Biochemist: The target is a cyanate hydratase from Streptophytina, possibly one domain of it: MEGGGGERAVGVVRRLMAAKAESRKSFSEIGEEAGLTNVYVAQLLRRQAQLKPETAPALRAAVPGLTDDLVALMMEPPFRSYHPDIVHEPAIYRLNEAVMHFGESIKEIINEEFGDGIMSAIDFYCSVDKVQGADGKDRVVVTFDGKYLPYSEQRSDHMMSRLTRKTS

The starting binder is a nanobody, numbered sequentially along its chain: QVQLVESGGGLVQAGGSLRLSCAASGITVSEYSMAWYRQDPGKQRALVARILRSGRTNYDDSVKGRFTISRDNAKNTVHLQMNSLKPEDTAVYYCNALHVSLRENYWGQGTQVTVSS

Here is the predicted structure of the unmutated complex.
């Protein structure tokens, strides 16, 4: 049994990234071959997502260096985490600033078009795309596409689990 | 309105060649992963050749060295050059356009390829 999950996960991620490097493919190319978003490919190879059995054949075809033991490890539930210092990376903190600056407007539009609720980050798709702008220059498009989830009204007569009496 | 129209199929003798074409409208082929699939009666469609947005190509092992996929961005078309055809290449061939980020997956109507011995 692996001690400190972080240490084993780092070793596995290094091997997964080596397999990607050997393929000489980008995350986007692997994603196109396997039918996955480029961000999700990165999450799988960073052990931040679980590889499903039905997806494994396509991913292995795209990344031939994935050995049987790597695939088996990728199918285990991952320990999801991130380095707290990611907030100091300029590419990322500019995204955070955009969320903060536009956040009230975003929520108001969600209210108007959907209702009082959120966008799921579990039933969720994330991609990064390069597009050309009208001026001919490159643009970065980050897509967050998640299921709309309304807040539940917390009525006591709707509570399903804790107060169900066992009867026969 | 997205449309993929295949052409260039037909009957050919074993050892011959065909060139399949897929004319796209409503999308720009350079922005999609373009592919050719084949379908045998009673079976699911199987990948034959793919050209990624980067230009990287992939082929099924059975057609490597005989088939070539290419993309003509100016004419907005994708081609499959089929050389050294064998009777087992007989199938309906479909053009496919995939955009993973937009979750778009389009198919043509198919074109019949028949290779006689």

How does it sit?

Structural biologist: Its CDR2 lies against a helix carrying the target's Glu29, Glu32 and Glu33, and CDR1 also touches Glu32. CDR3 reaches the target's loop from Gly35 to Thr37 and strands bearing Tyr125, Ser127, Asp129 and Asp145. Every structure and outcome here is computed, with the predicted interface as the basis for judgment, and nothing is measured. Each step is compared with the incumbent, the best design so far.

Biochemist: In CDR3, Ser101 hydrogen-bonds to the target's Ser127 and Asp129. Does tyrosine in place of Ser101 compromise binding?

Structural biologist: Yes, severely, by prediction. No reliable complex emerges. Tyrosine keeps a hydroxyl, but on a large ring that probably cannot fit so close to the strand.

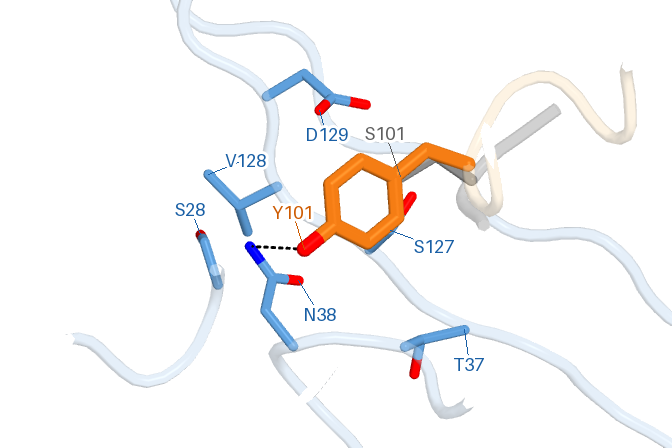
Tyrosine in place of Ser101 near the target's Ser127 and Asp129, with the old side chain gray, the new one orange and target residues blue. Each close-up shows one of several predicted models, with close polar atoms joined by dashes; the text counts only contacts that most of the models share.

Biochemist: The binder's Leu52 rests against the target's Glu29, Glu32 and Glu33. Should I expect phenylalanine in place of Leu52 to boost binding?

Structural biologist: No, expect a steep decline, with no dependable placement. Both residues are hydrophobic, so shape is the likely issue: a flat ring may fit poorly among the glutamates' carbon stems.

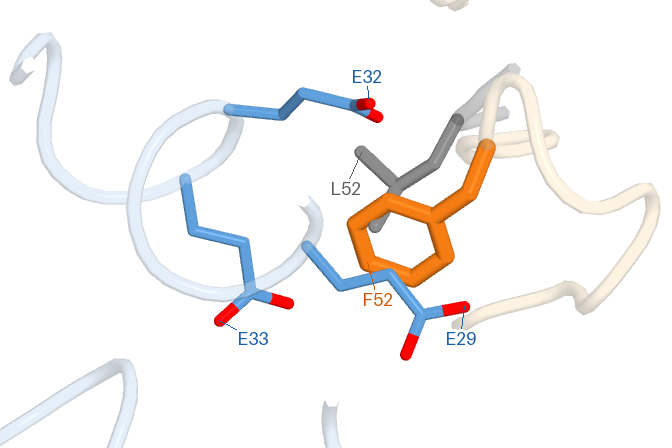
Phenylalanine in place of Leu52, with the target's Glu29, Glu32 and Glu33.

Biochemist: The binder's Arg53 lies on the target's Glu32, hydrogen-bonds to it through its backbone, and forms salt bridges with Glu32 and Asp129. Say what tyrosine in place of Arg53 does to the interaction.

Structural biologist: It loosens the predicted interaction greatly, leaving the pose uncertain. Arginine links acids on the helix and the strand, and neutral tyrosine presumably cannot replace that charge.

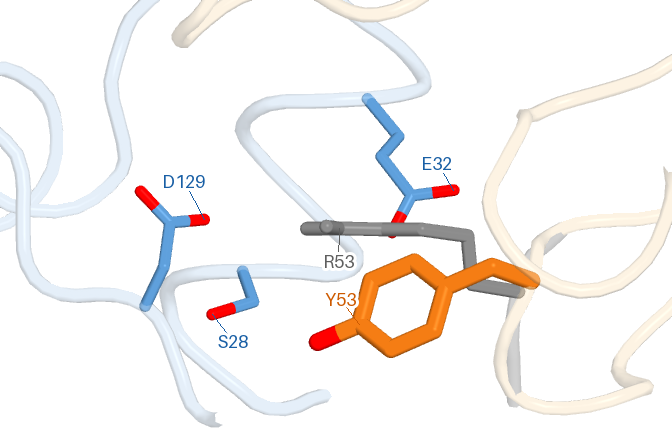
Tyrosine in place of Arg53, laid onto the incumbent's pose, with the target's Glu32 and Asp129.

Biochemist: The binder's Arg56 hydrogen-bonds to the backbone of the target's Arg24, lies along Lys25 and Glu29, and pairs with Glu29's charge. Does the variant with serine in place of Arg56 lose affinity?

Structural biologist: Yes, much of the predicted affinity is lost, and no convincing pose remains. Serine probably lacks both the reach and the charge needed.

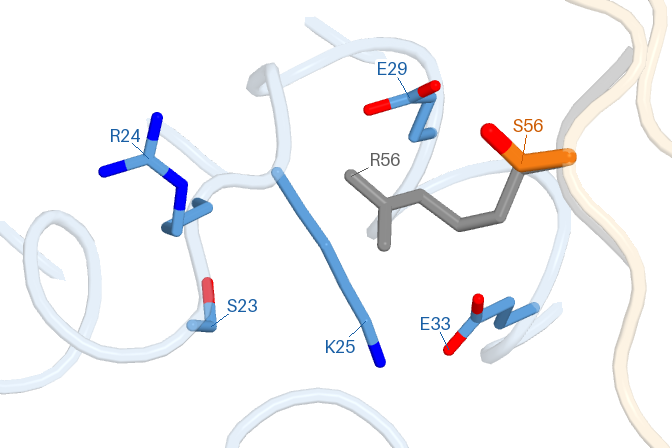
Serine in place of Arg56, laid onto the incumbent's pose, with the target's Arg24, Lys25 and Glu29.

Biochemist: The binder's Val100 touches the target's Gly35, Leu36 and Thr37, while Arg103 rests on Tyr125 and forms a salt bridge with Asp145. Take valine in place of Leu52, threonine in place of Val100, aspartate in place of Ser101 and asparagine in place of Arg103. Tighter, looser or the same?

Structural biologist: Far looser, as modelled, with no trustworthy arrangement. Adding an acid near the target's Asp129 while removing a positive charge could hurt, but the swaps cannot be separated.

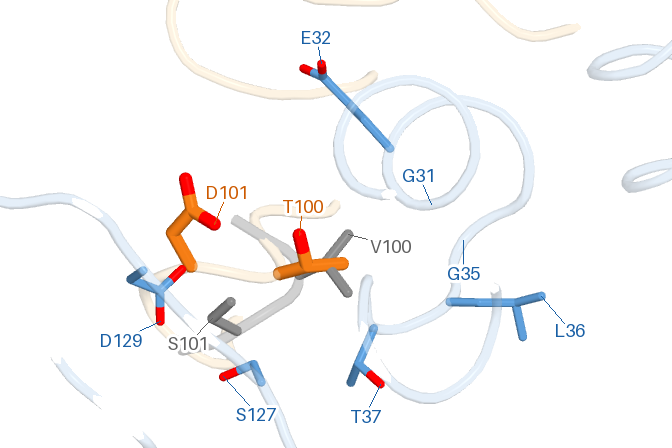
Threonine in place of Val100 and aspartate in place of Ser101, with the target's Leu36, Ser127 and Asp129.

Biochemist: The binder's Ser54 touches and hydrogen-bonds to the target's Glu29. Do tyrosine in place of Leu52, asparagine in place of Ser54, asparagine in place of Val100 and threonine in place of Ser101 together improve binding?

Structural biologist: No, predicted binding is far worse, and the nanobody finds no clear position. Another ring at 52 is suspect, given phenylalanine's result, though the others may contribute.

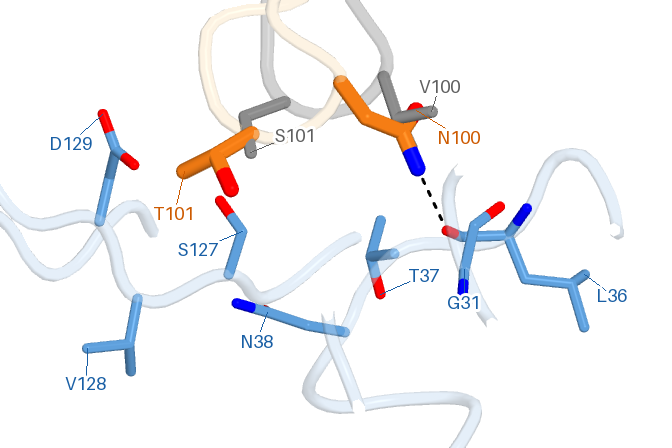
Asparagine in place of Val100 and threonine in place of Ser101, with the target's Leu36, Thr37, Ser127 and Asp129.

Biochemist: Across the helix, loop and strand contacts, take isoleucine in place of Leu52, methionine in place of Arg53, methionine in place of Val100 and tryptophan in place of Arg103. Does that compromise binding?

Structural biologist: Yes, heavily, in the prediction, and the complex is poorly defined. Hydrophobic replacements cannot keep the arginines' salt bridges, a plausible cost on this acidic surface.

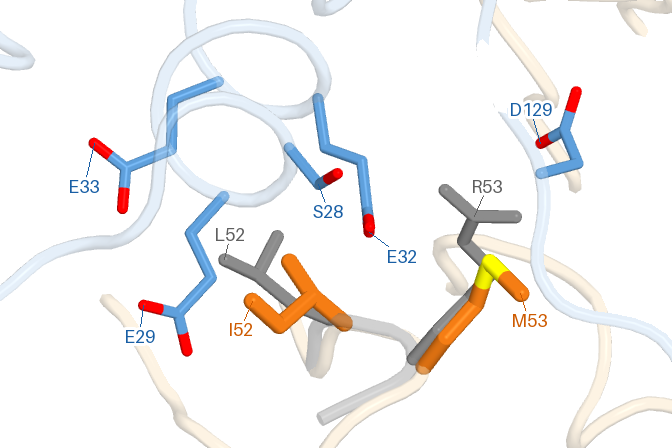
Methionine in place of Arg53 and isoleucine in place of Leu52, laid onto the incumbent's pose, with the target's Glu29, Glu32, Glu33 and Asp129.

Biochemist: The binder's Asn58 hydrogen-bonds to the target's Glu33. Should I expect a boost from proline in place of Arg53, methionine in place of Arg56, aspartate in place of Asn58 and arginine in place of Ser101?

Structural biologist: No, expect a large decline and no settled pose. CDR2 loses positive charges and gains an acid facing a glutamate, which the new CDR3 arginine apparently cannot offset.

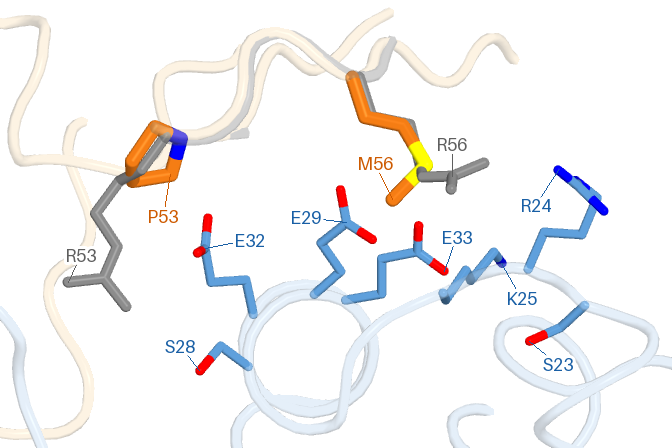
Methionine in place of Arg56 and proline in place of Arg53, laid onto the incumbent's pose, with the target's Arg24, Glu29 and Glu32.

Biochemist: In CDR1, Ser33 sits against the target's Glu32. Say what methionine in place of Ser33 does to the interaction.

Structural biologist: It tightens the predicted interaction, and this becomes the incumbent. Methionine still touches Glu32, the binder's Arg50 now leans on the target's Glu33, and Val100 leaves the target's Thr37. The longer, flexible side chain may cover the glutamate's stem more fully.

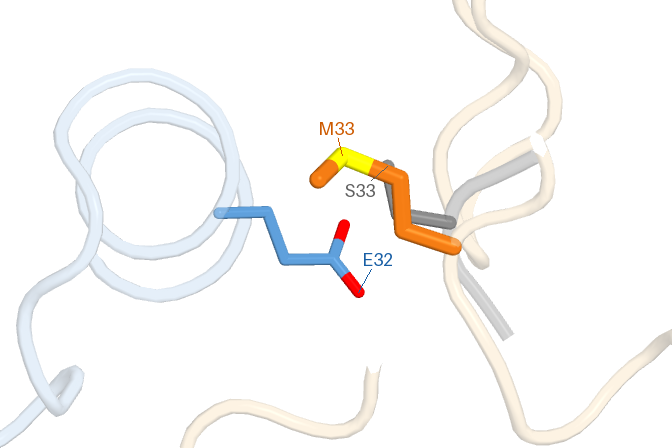
Methionine in place of Ser33, with the target's Glu32.

Biochemist: The binder's Glu31, Leu102 and Glu104 make no lasting target contact, unlike Ser101. With aspartate in place of Glu31, glycine in place of Ser101, tyrosine in place of Leu102 and leucine in place of Glu104, is affinity lost?

Structural biologist: No, it gains predicted affinity, and all four swaps join Met33 in the incumbent. Gly101 hydrogen-bonds through its backbone to the target's Ser127, giving up the Asp129 bond. Tyr102 lies on the target's Val141, and Val100 reaches the target's Glu32. Asp31 and Leu104 still have no steady partner. Glycine may let the loop settle while the ring covers a hydrophobic spot, but no swap can be credited alone.

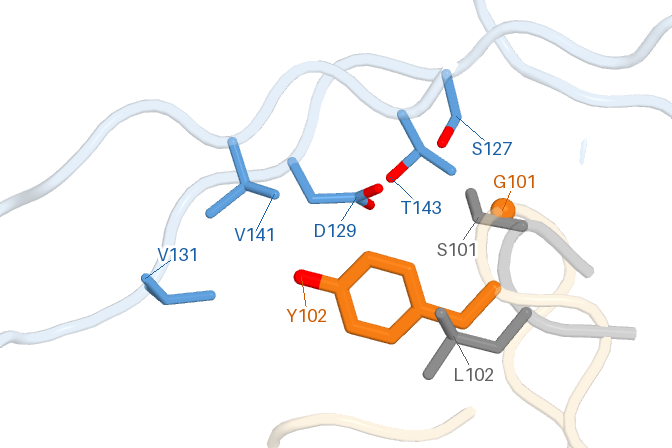
Glycine in place of Ser101 and tyrosine in place of Leu102, with the target's Ser127, Asp129 and Val141.

Biochemist: The incumbent's Arg50 rests on the target's Glu33 and hydrogen-bonds to its backbone. Your verdict on histidine in place of Arg50?

Structural biologist: Looser, by prediction. Histidine only grazes Glu33 and the hydrogen bond disappears, probably because it is too short.

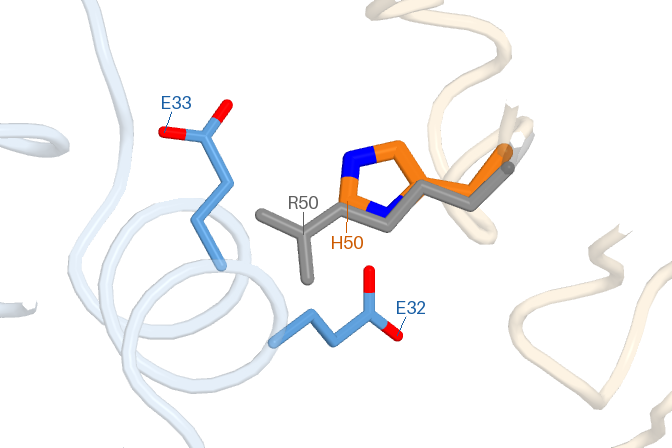
Histidine in place of Arg50, with the target's Glu32 and Glu33.

Biochemist: The binder's His99 just brushes the target's Asp129, and Val100 now contacts the target's Glu32 and Leu36. Do phenylalanine in place of His99, isoleucine in place of Val100, serine in place of Gly101 and leucine in place of Tyr102 improve binding?

Structural biologist: No, predicted binding is worse. Phe99 lies against the target's Asp129, Ile100 shifts to Gly35, and Ser101 regains its bonds to Ser127 and Asp129. Leu102 merely skims the target's Thr143, leaving Val141, while Arg56 adds packing against Glu29. The lost hydrophobic contacts may outweigh the restored hydrogen bonding.

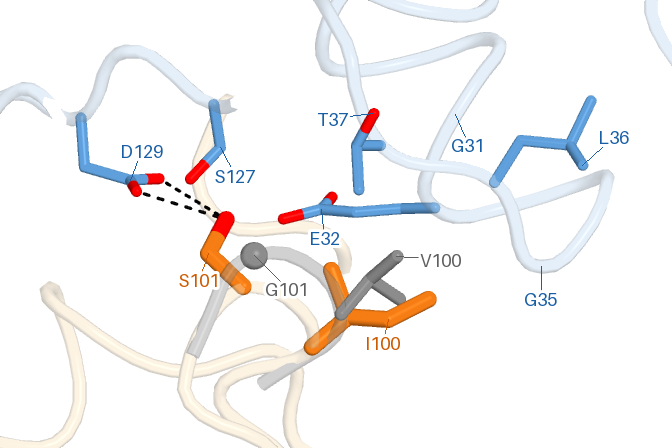
Isoleucine in place of Val100 and serine in place of Gly101, with the target's Gly35, Leu36, Ser127 and Asp129.

Biochemist: At the incumbent's helix and strand contacts, take glycine in place of Arg50, isoleucine in place of Arg56, alanine in place of Gly101 and serine in place of Tyr102. Does that compromise binding?

Structural biologist: Yes, drastically, as computed, leaving no credible pose. Each of those arginines has already proved costly to replace alone, so their loss could suffice.

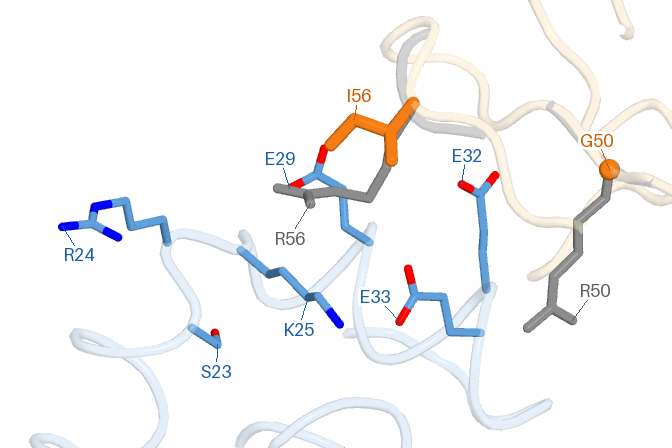
Isoleucine in place of Arg56 and glycine in place of Arg50, laid onto the incumbent's pose, with the target's Arg24, Glu29 and Glu33.

Biochemist: Arg56 in the incumbent still engages the target's Arg24, Lys25 and Glu29. Should I expect proline in place of Arg56 to boost binding?

Structural biologist: No, expect a sharp decline. Proline hardly reaches Glu29, and the binder's Asn58 loses its bond to the target's Glu33. Like serine, proline lacks length and charge, and it may also distort the loop.

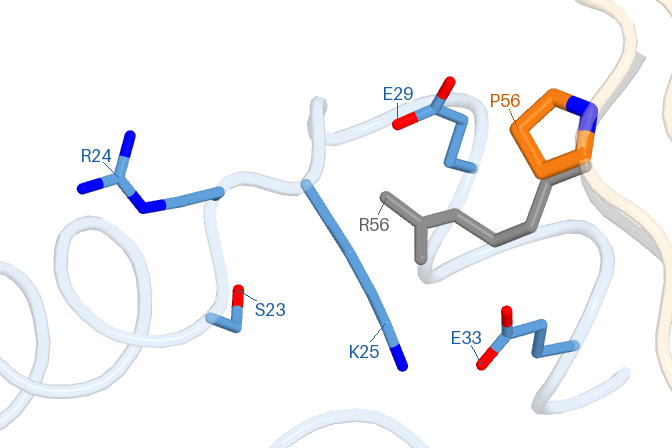
Proline in place of Arg56, with the target's Arg24, Lys25, Glu29 and Glu33.

Biochemist: The binder's Arg103 still meets the target's Tyr125 and Asp145. Say what tyrosine in place of Arg103 does.

Structural biologist: It loosens the predicted interaction. Tyrosine keeps no steady contact. Although Arg56 adds packing on the target's Glu29, Arg50 loses its bond to the Glu33 backbone and Val100 leaves Leu36. Losing the salt bridge perhaps lets the whole nanobody shift.

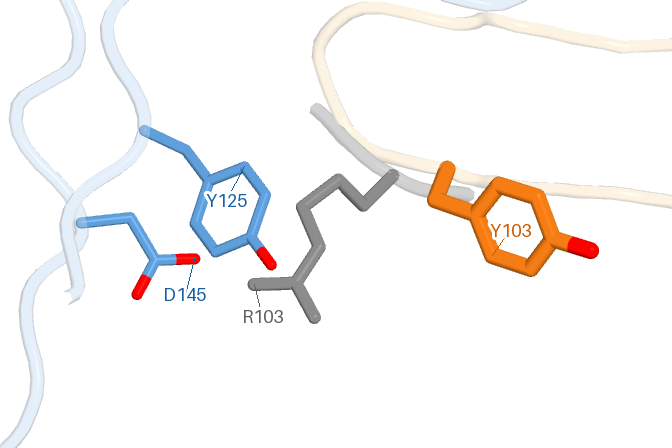
Tyrosine in place of Arg103, with the target's Tyr125 and Asp145.

Biochemist: Back at the contact with the target's Glu33, does the variant with leucine in place of Arg50 lose affinity?

Structural biologist: Yes, predicted affinity falls steeply, with no reliable placement. Leucine's side chain cannot hydrogen-bond at all, which may explain why it fares worse than histidine.

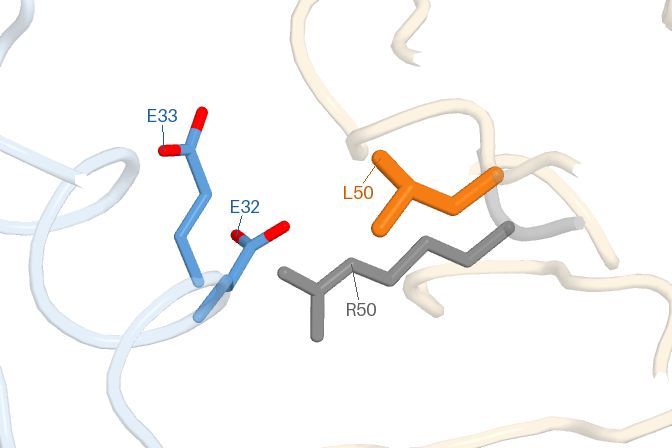
Leucine in place of Arg50, with the target's Glu32 and Glu33.

Biochemist: The binder's Ser54 and Arg56 both hold the target's Glu29. Give a verdict on arginine in place of Ser54, glutamate in place of Arg56, serine in place of Gly101 and phenylalanine in place of Tyr102.

Structural biologist: Much looser, in the prediction, and the pose is undetermined. Glutamate at 56 would probably repel Glu29, and the added arginine brings no rescue, though individual effects are unknown.

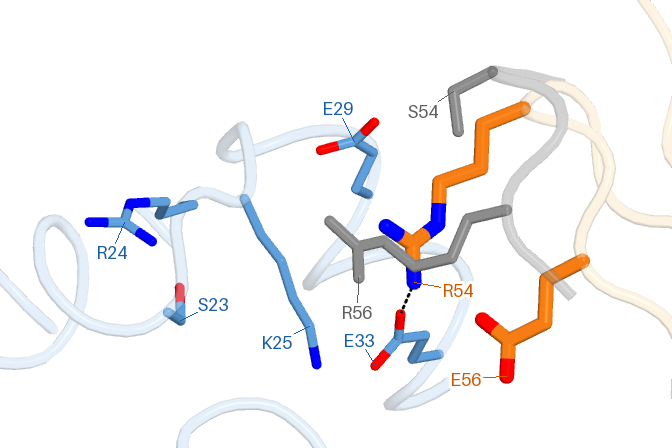
Arginine in place of Ser54 and glutamate in place of Arg56, with the target's Arg24, Lys25 and Glu29.

Biochemist: Which design comes out best overall?

Structural biologist: The incumbent carrying Asp31, Met33, Gly101, Tyr102 and Leu104. Its interface is confidently modelled, and it is predicted to bind far better than the start: QVQLVESGGGLVQAGGSLRLSCAASGITVSDYMMAWYRQDPGKQRALVARILRSGRTNYDDSVKGRFTISRDNAKNTVHLQMNSLKPEDTAVYYCNALHVGYRLNYWGQGTQVTVSS

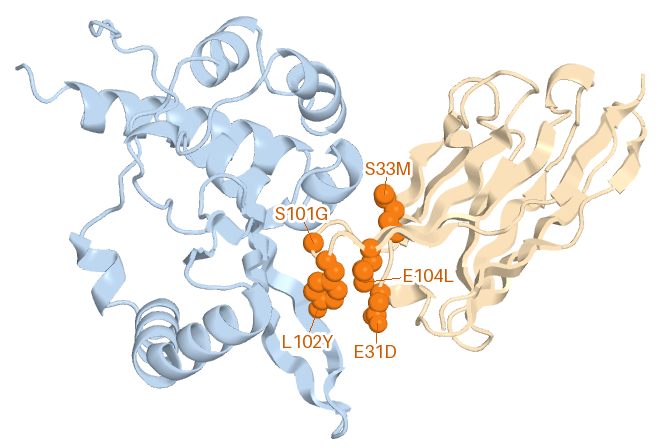
The whole final complex, with the target pale blue, the binder pale orange and side chains that differ from the start as orange spheres.

Biochemist: What does this target want from a binder?

Structural biologist: The predictions favor long, positively charged side chains against its acidic surface: the binder's Arg50 at the target's Glu33, Arg53 between Glu32 and Asp129, Arg56 at Glu29 and the Arg24 backbone, and Arg103 at Asp145. Replacing any of them alone lowers predicted binding.

Among these, they favor nonaromatic packing from the binder's Met33 and Leu52. The best design also keeps polar Ser54 and Asn58 on the helix, and Val100 against the target's Leu36, though none is tested alone. Small Gly101 beside the target's Ser127 and aromatic Tyr102 over Val141 are favored as part of a group. They argue against rings at binder positions 52 and 101 and, less directly, against new acids facing the target's own.